# Shaping a minibinder for a MazG domain

The target is a *Streptomyces cinnamoneus* protein containing a putative catalytic core domain of the NTP pyrophosphohydrolase MazG. The site runs along a partly hydrophobic, partly polar helical surface, with a loop at either end.

Target sequence: MNTLAEAEDLWETVRRIKQFTDERRNLPQDMTLLLRLAKMQEELGELSQALIGAKGWNPRKGISHTQEDVLKETCDVILTAMVTLVTLTDDPGQAFDEHLDHIERRWKDHLRAEPGR

Starting 90-residue binder: MEEEIKEILERMFEIALQMQDVTGKIAENYIENGSDEELLDLYDKLNDLWKKFVKILFGKLDEDSIEELREILDELEEVLEEIEEELENN

Modelled complex:
């Protein structure tokens, strides 16, 4: 992870993307979250298509995508989830860091649950 | 207009849940039965329709675009039925 200043630049960029998107629509606020669900579904679909295409799992279409396409679509999934997070809170960096700390503590507790047996 | 948009979003939510369900079933079918070209083509069509739906939904909404959204929701439901039928054949 880069410096704290670079992490704040990332979330500010995401917030600007969210603001640009919201200014182009005339929907009530509670419906905006359903639009974020729709966008996440789209990005998961594109990632699925890229993965199927990169692995050649559809014999009729063969290899139609690259590993770089899978990487790009993965980044898009991450970005759309970040846009949702900045919609839910004014401090997305803190919210994410607190949850990451929670997950890490659970992981360490699992490692300690096997005390030599 | 707002009531029409609410109805579209309610249908959208139900369809999104069905898409999540079939995604899991398609993955399980591939693991258990190998490639099913018709199933994967239908899945591709399903995702392409959803992409088109979201593009219109994120644009300017008027009566013409709302009717187009309804048509795409109808197509999504038809493709979901085809997917379920193909899954039953395996």
């Amino acid at each position: 992870m880069n410096t704290l200043a670079e992490a704040e630049d990332l979330w500010e960029t995401v917030r600007r993307i969210k603001q640009f998107t919201d200014e182009r629509r005339n929907l009530p606020q509670d419906m905006t979250l359903l639009l974020r669900l729709a966008k996440m579904q789209e990005e998961l679909g594109e990632l699925s298509q890229a993965l199927i295409g990169a692995k050649g799992w559809n014999p009729r279409k063969g290899i139609s995508h690259t590993q770089e396409d899978v990487l790009k679509e993965t980044c898009d999934v991450i970005l759309t989830a970040m846009v949702t997070l900045v919609t839910l809170t004014d401090d997305p960096g803190q919210a994410f860091d607190e949850h990451l700390d929670h997950i890490e503590r659970r992981w360490k507790d699992h490692l300690r649950a096997e005390p030599g047996r | 207009m707002e009531e029409e948009i609410k109805e579209i979003l309610e249908r959208m939510f139900e369809i999104a849940l069905q898409m999540q369900d079939v995604t899991g079933k398609i993955a399980e079918n591939y693991i258990e039965n190998g490639s099913d070209e018709e199933l994967l083509d239908l899945y591709d069509k399903l995702n392409d329709l959803w992409k088109k739906f979201v593009k219109i939904l994120f644009g300017k909404l008027d009566e013409d675009s709302i009717e187009e959204l309804r048509e795409i929701l109808d197509e999504l439901e038809e493709v979901l039925e085809e997917i379920e039928e193909e899954l039953e054949n395996n």

Every structure and binding effect described here is computed, not measured. Each trial makes replacements in the current lead, the best binder so far, and they carry forward only where stated.

## The polar surface and the helix 2 contacts

Q: What do Glu37Asp, Asp44Ser and Val54Lys do together?

A: The design ranks far lower, and its placement on the target becomes uncertain. Originally, binder Glu37 pairs with target Arg60, Asp44 with target Gln49 and Lys61, and Val54 rests against target Ala38 and Glu42. Shortened polar side chains or a buried charge could be responsible.

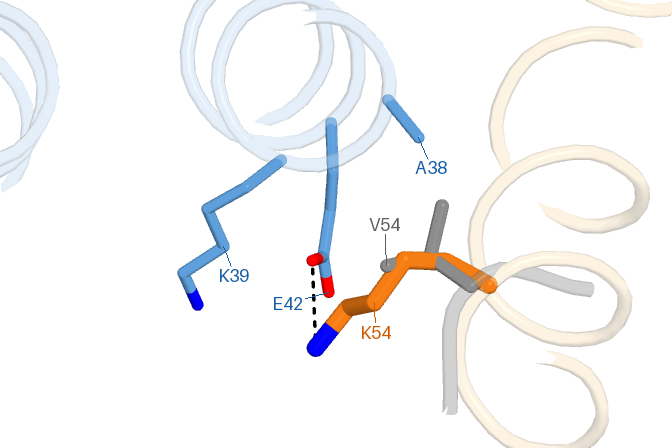
Val54Lys is shown with the old side chain gray, the new one orange, and target Ala38, Lys39 and Glu42 blue. These views use one predicted model apiece and draw its polar contacts as dashes; the description keeps to bonds found in a majority of the models.

Q: How does Asp48Asn fare?

A: It is predicted to be neutral. Acid and amide both hydrogen-bond to target Gln49, suggesting that the charge is dispensable.

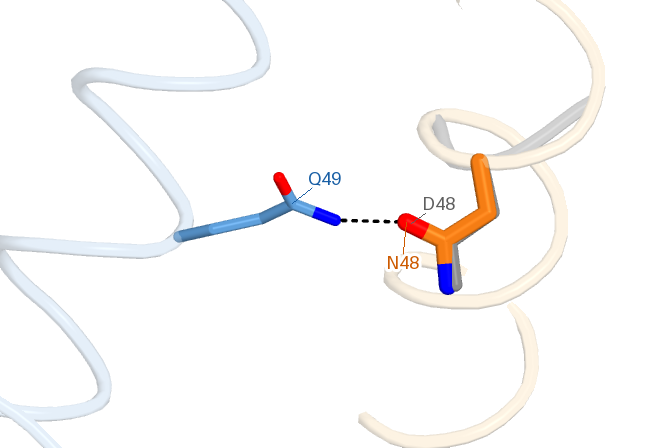
Asp48Asn beside target Gln49.

## The hydrophobic patch

Q: What follows from Leu9Ile with Phe58Trp?

A: The ranking hardly moves. Binder Ile9 keeps leucine's contact with target Leu34 but loses Met31. The larger ring at binder position 58 still meets target Arg25 and Leu35 and also reaches Arg36.

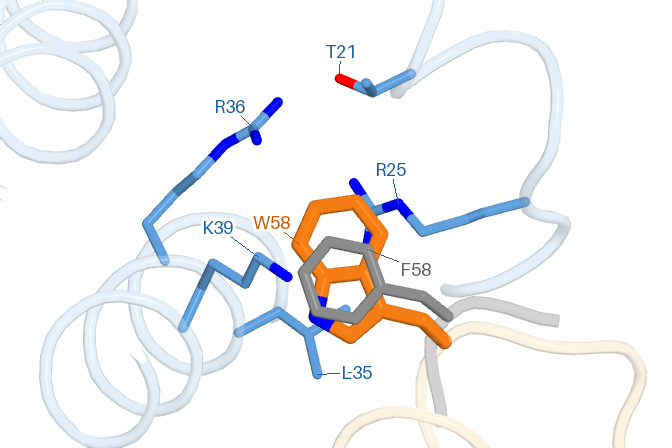
Phe58Trp among target Arg25, Leu35, Arg36 and Lys39.

Q: How do Ala16Ile and Glu88Ala compare with the current lead?

A: They come out ahead in the prediction and carry forward. Binder Ala16 only grazes target Gln41, whereas isoleucine nestles against target Leu37 and Ala38. Binder Leu61 also gains contact with target Leu27. Position 88 has no lasting target contact either way, so better hydrophobic filling at 16 is the likelier cause, though it is not tested alone.

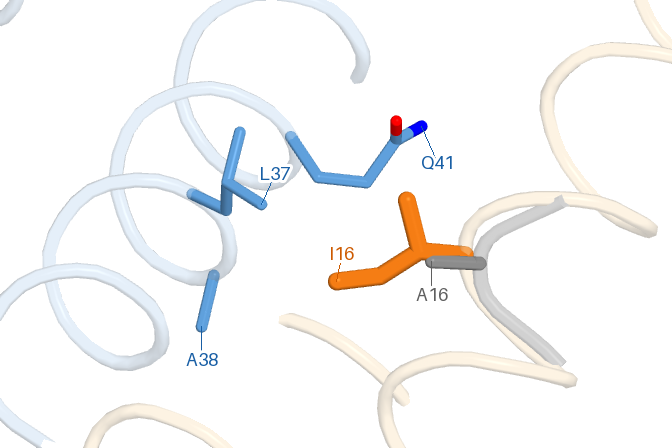
Ala16Ile with target Leu37, Ala38 and Gln41.

## The basic residues at either end

Q: What is the effect of Lys6Gln with Glu37Arg?

A: This design is expected to be a weaker binder. Binder Gln6 merely brushes target Met31, while Arg37 puts a positive charge beside target Arg60, where glutamate forms a salt bridge. Binder Glu38 loses its own bridge to that arginine, and binder Leu61 leaves target Leu27. Repulsion is a plausible explanation.

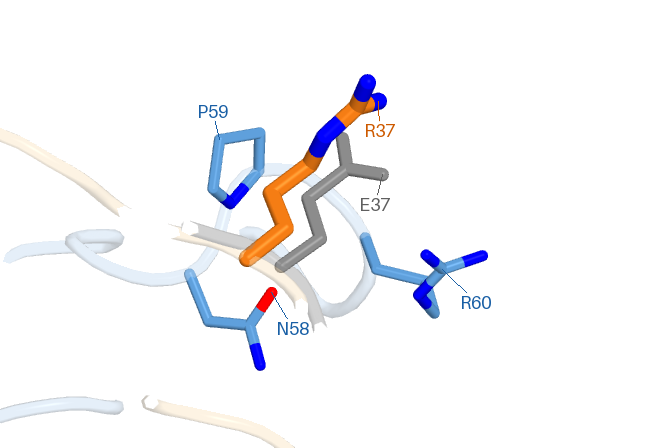
Glu37Arg beside target Asn58, Pro59 and Arg60.

Q: Where do Glu38Lys and Phe58Met leave the design?

A: It ranks about level with the current lead. Binder position 38 gives up its salt bridge to target Arg60, and Met58 keeps contact with target Leu35 but not Arg25. Neither lost contact appears essential.

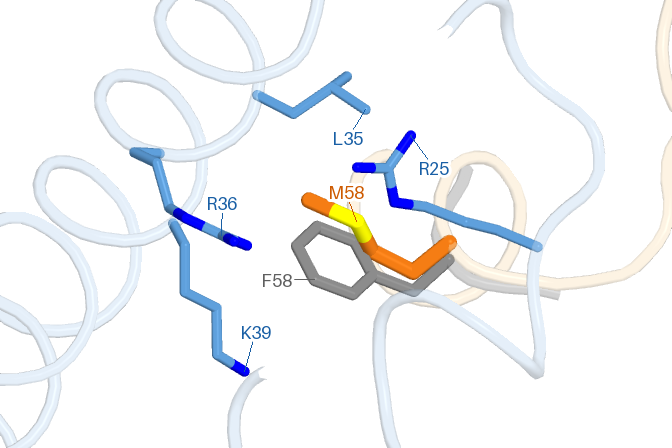
Phe58Met with target Arg25, Leu35, Arg36 and Lys39.

Q: What does Phe58Asp do?

A: It is predicted to stabilize the complex and joins the current lead. Where phenylalanine simply leans on target Arg25 and Leu35, aspartate forms salt bridges with target Arg25 and Lys39 while still touching Leu35. Elsewhere, binder Leu9 gains contact with target Leu34, and binder Leu61 loses target Leu27. This basic corner seems to favor a complementary charge over hydrophobic bulk.

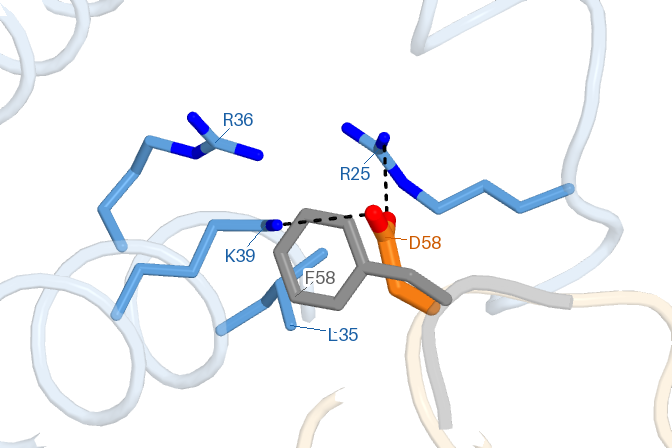
Phe58Asp with target Arg25, Leu35, Arg36 and Lys39.

## The central helix and the tryptophan loop

Q: How does Leu40Phe fare?

A: The prediction is essentially unchanged. The ring keeps leucine's contacts with target Trp57 and Asn58 and adds Ile52, while binder Lys51 loses its packing against target Glu46. There appears to be room for bulk, but little reward.

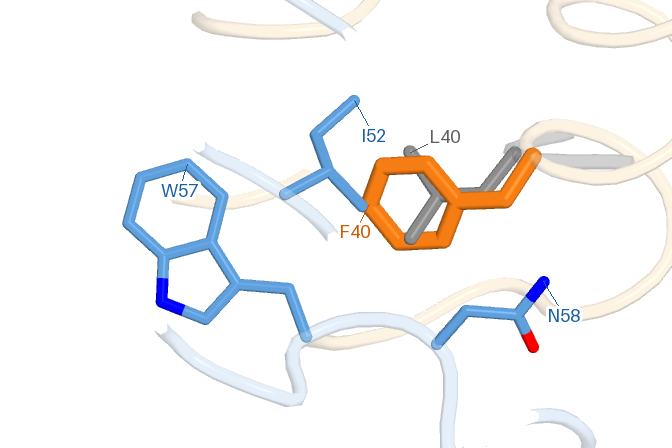
Leu40Phe beside target Ile52, Trp57 and Asn58.

Q: What comes of Asp48Tyr, Trp50Arg and Gly59Tyr?

A: They come out far behind in the prediction, with no reliable model of the complex. In the current lead, binder Asp48 hydrogen-bonds to target Gln49, and Gly59 skims target Arg24, Arg25 and Asn26. Binder Trp50 lies across target Ala38, Gln41 and Glu42, hydrogen-bonding to the Ala38 backbone. Losing that broad ring is a plausible cause, but either tyrosine could also crowd the interface.

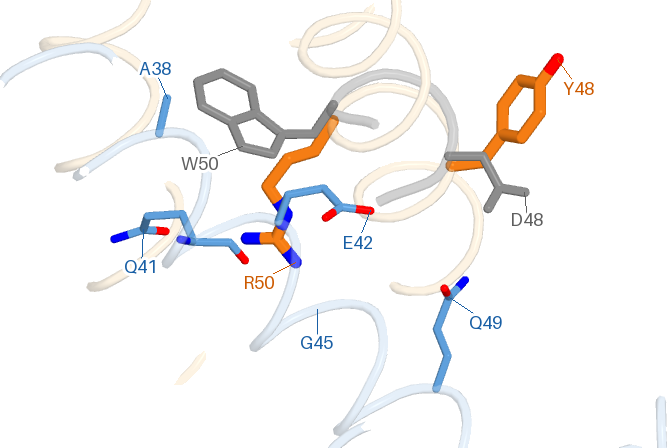
Trp50Arg and Asp48Tyr with target Ala38, Gln41, Glu42, Gly45 and Gln49.

Q: How do Phe13Ile, Leu40Phe and Asp48Arg combine?

A: The set is predicted to be neutral. Binder position 13 shifts from target Leu37 to Leu34, and Phe40 again reaches target Ile52. Binder Arg48 loses the hydrogen bond to target Gln49 and sits near the like charge of target Lys61. Binder Tyr43 gains a hydrogen bond to target Ser48, while binder Asn47 leaves target Gln49. Gains and losses may cancel.

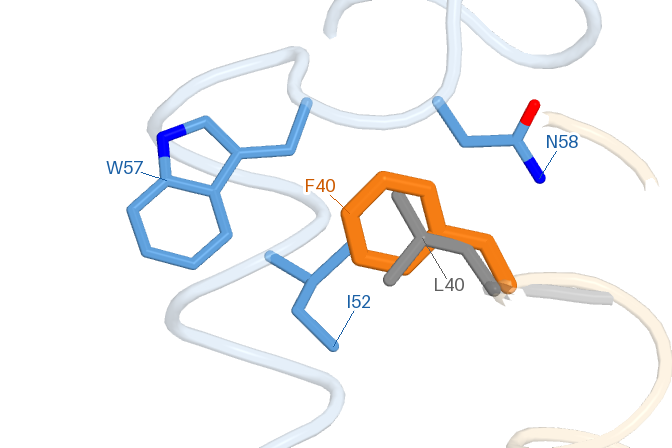
Leu40Phe with target Ile52, Trp57 and Asn58.

## Helices 1 and 2 across the site

Q: What do Leu9Gly, Glu37Ala and Asp48Asn do together?

A: The design ranks far higher and becomes the current lead. Binder Gly9 retains little of leucine's contact with target Met31 and Leu34. Binder Ala37 still touches target Pro59 and Arg60, without the salt bridge, and Asn48 keeps the bond to target Gln49.

Elsewhere, binder Gln20 gains a hydrogen bond to target Gln41, Leu57 reaches target Leu27, and Met12 loses target Ala38. Smaller side chains may let the binder settle differently, but the contacts do not readily explain so large a gain, and no single replacement can be credited.

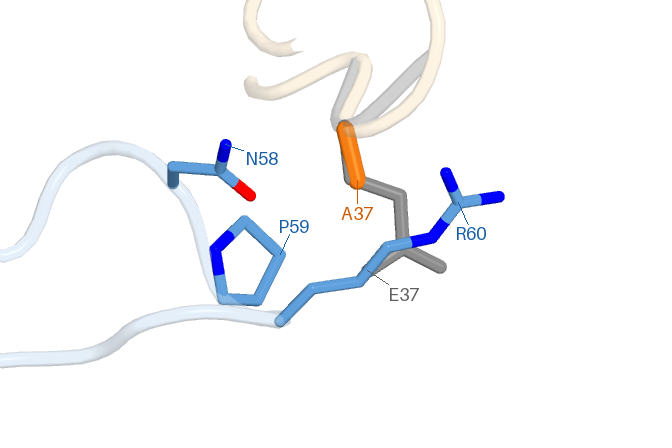
Glu37Ala beside target Asn58, Pro59 and Arg60.

Q: What is the effect of Asp44Glu?

A: It comes out even in the prediction. The longer acid keeps the salt bridge to target Lys61 but touches Gln49 without hydrogen bonding. Binder Asn47 and Asn48 lose their contacts with that glutamine, and binder Asp41 its bridge to target Lys61. This polar network seems forgiving.

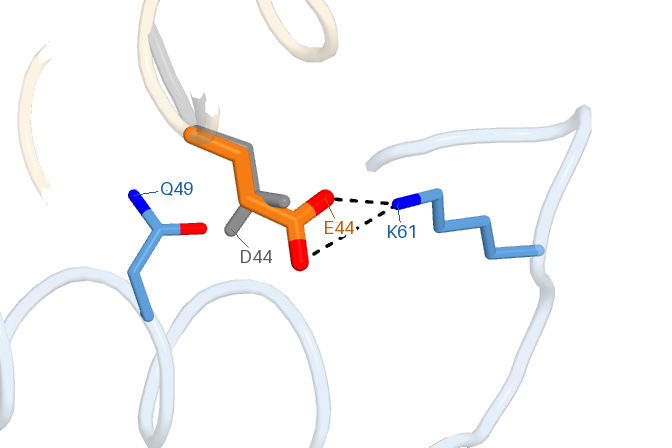
Asp44Glu with target Gln49 and Lys61.

Q: How does Met12Phe fare?

A: It is predicted to be strongly deleterious. The ring keeps methionine's contact with target Leu34 and adds Ala38. However, binder Phe13 leaves target Leu37, Gln20 loses its bond to target Gln41, and Asp58 no longer lies against target Lys39. A rigid ring may wedge the surfaces apart where flexible methionine fits.

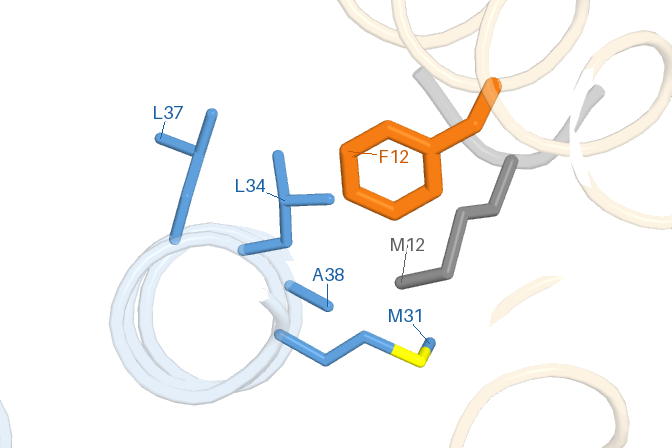
Met12Phe among target Met31, Leu34, Leu37 and Ala38.

Q: What does Lys51Arg do?

A: Expected binding stays about the same. Both positive side chains lie against target Glu42 and Glu46, and arginine's added hydrogen bond to target Gln49 brings no evident advantage.

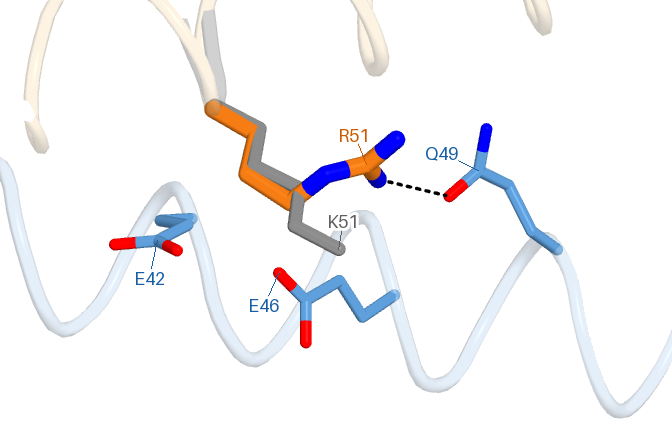
Lys51Arg beside target Glu42, Glu46 and Gln49.

Q: What follows from Glu38Ile?

A: This replacement is predicted to be neutral. A salt bridge to target Arg60 gives way to a glancing contact, again suggesting that this bridge is optional.

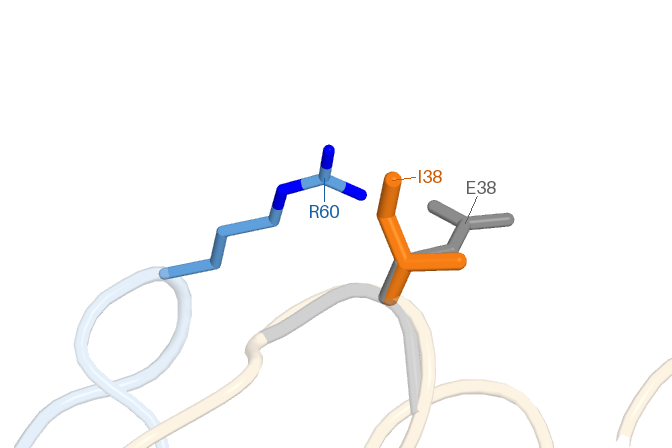
Glu38Ile beside target Arg60.

Q: How do Ile16Gly and Asn48Ser compare with the current lead?

A: The design is expected to be a much weaker binder. Binder Gly16 abandons target Leu37 and Ala38 and only grazes Gln41, while Ser48 loses the hydrogen bond to target Gln49. Binder Phe13, Met19 and Ser35 lose their packing against target Leu37, Gln41 and Pro59, respectively, although binder Val54 gains target Lys39. Glycine probably leaves a hollow and may loosen the helix, but serine could contribute too.

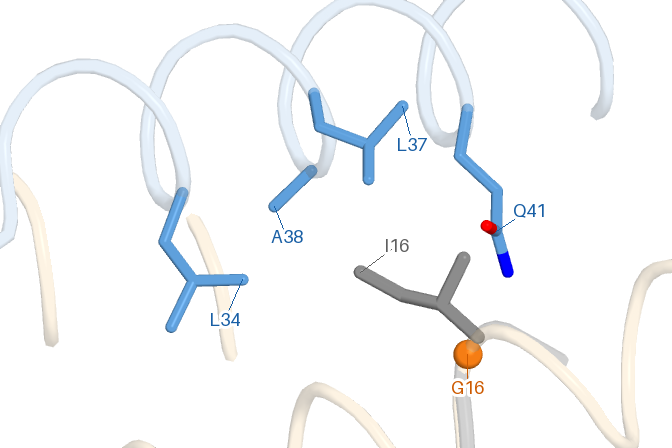
Ile16Gly with target Leu34, Leu37, Ala38 and Gln41.

## The whole interface

The best design carries Leu9Gly, Ala16Ile, Glu37Ala, Asp48Asn, Phe58Asp and Glu88Ala. It ranks far higher than the start, and its interface is confidently predicted.

Final sequence: MEEEIKEIGERMFEIILQMQDVTGKIAENYIENGSDAELLDLYDKLNNLWKKFVKILDGKLDEDSIEELREILDELEEVLEEIEEELANN

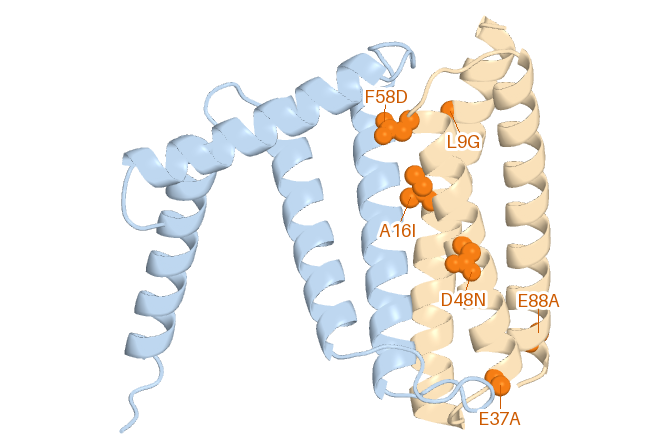
The final complex, with the target pale blue, the binder pale orange and side chains that differ from the start as orange spheres.

The predictions favor well-fitted hydrophobic side chains against target Leu34, Leu37 and Ala38, notably binder Ile16 and a flexible Met12. They also favor an acid at binder position 58, pairing with target Arg25 and Lys39. Binder Trp50 and Val54 cover the center of the modelled site and look worth keeping, although neither is tested alone. Acids at binder positions 41 and 44 face the target's basic loop, and small residues at 9 and 37 are favored in combination with Asn48.

Binder positions 38, 40, 48 and 51 tolerate some variation. The predictions disfavor phenylalanine at 12 and, less certainly because other replacements accompany them, glycine at 16, serine at 44 and positive charges at 37, 50 or 54.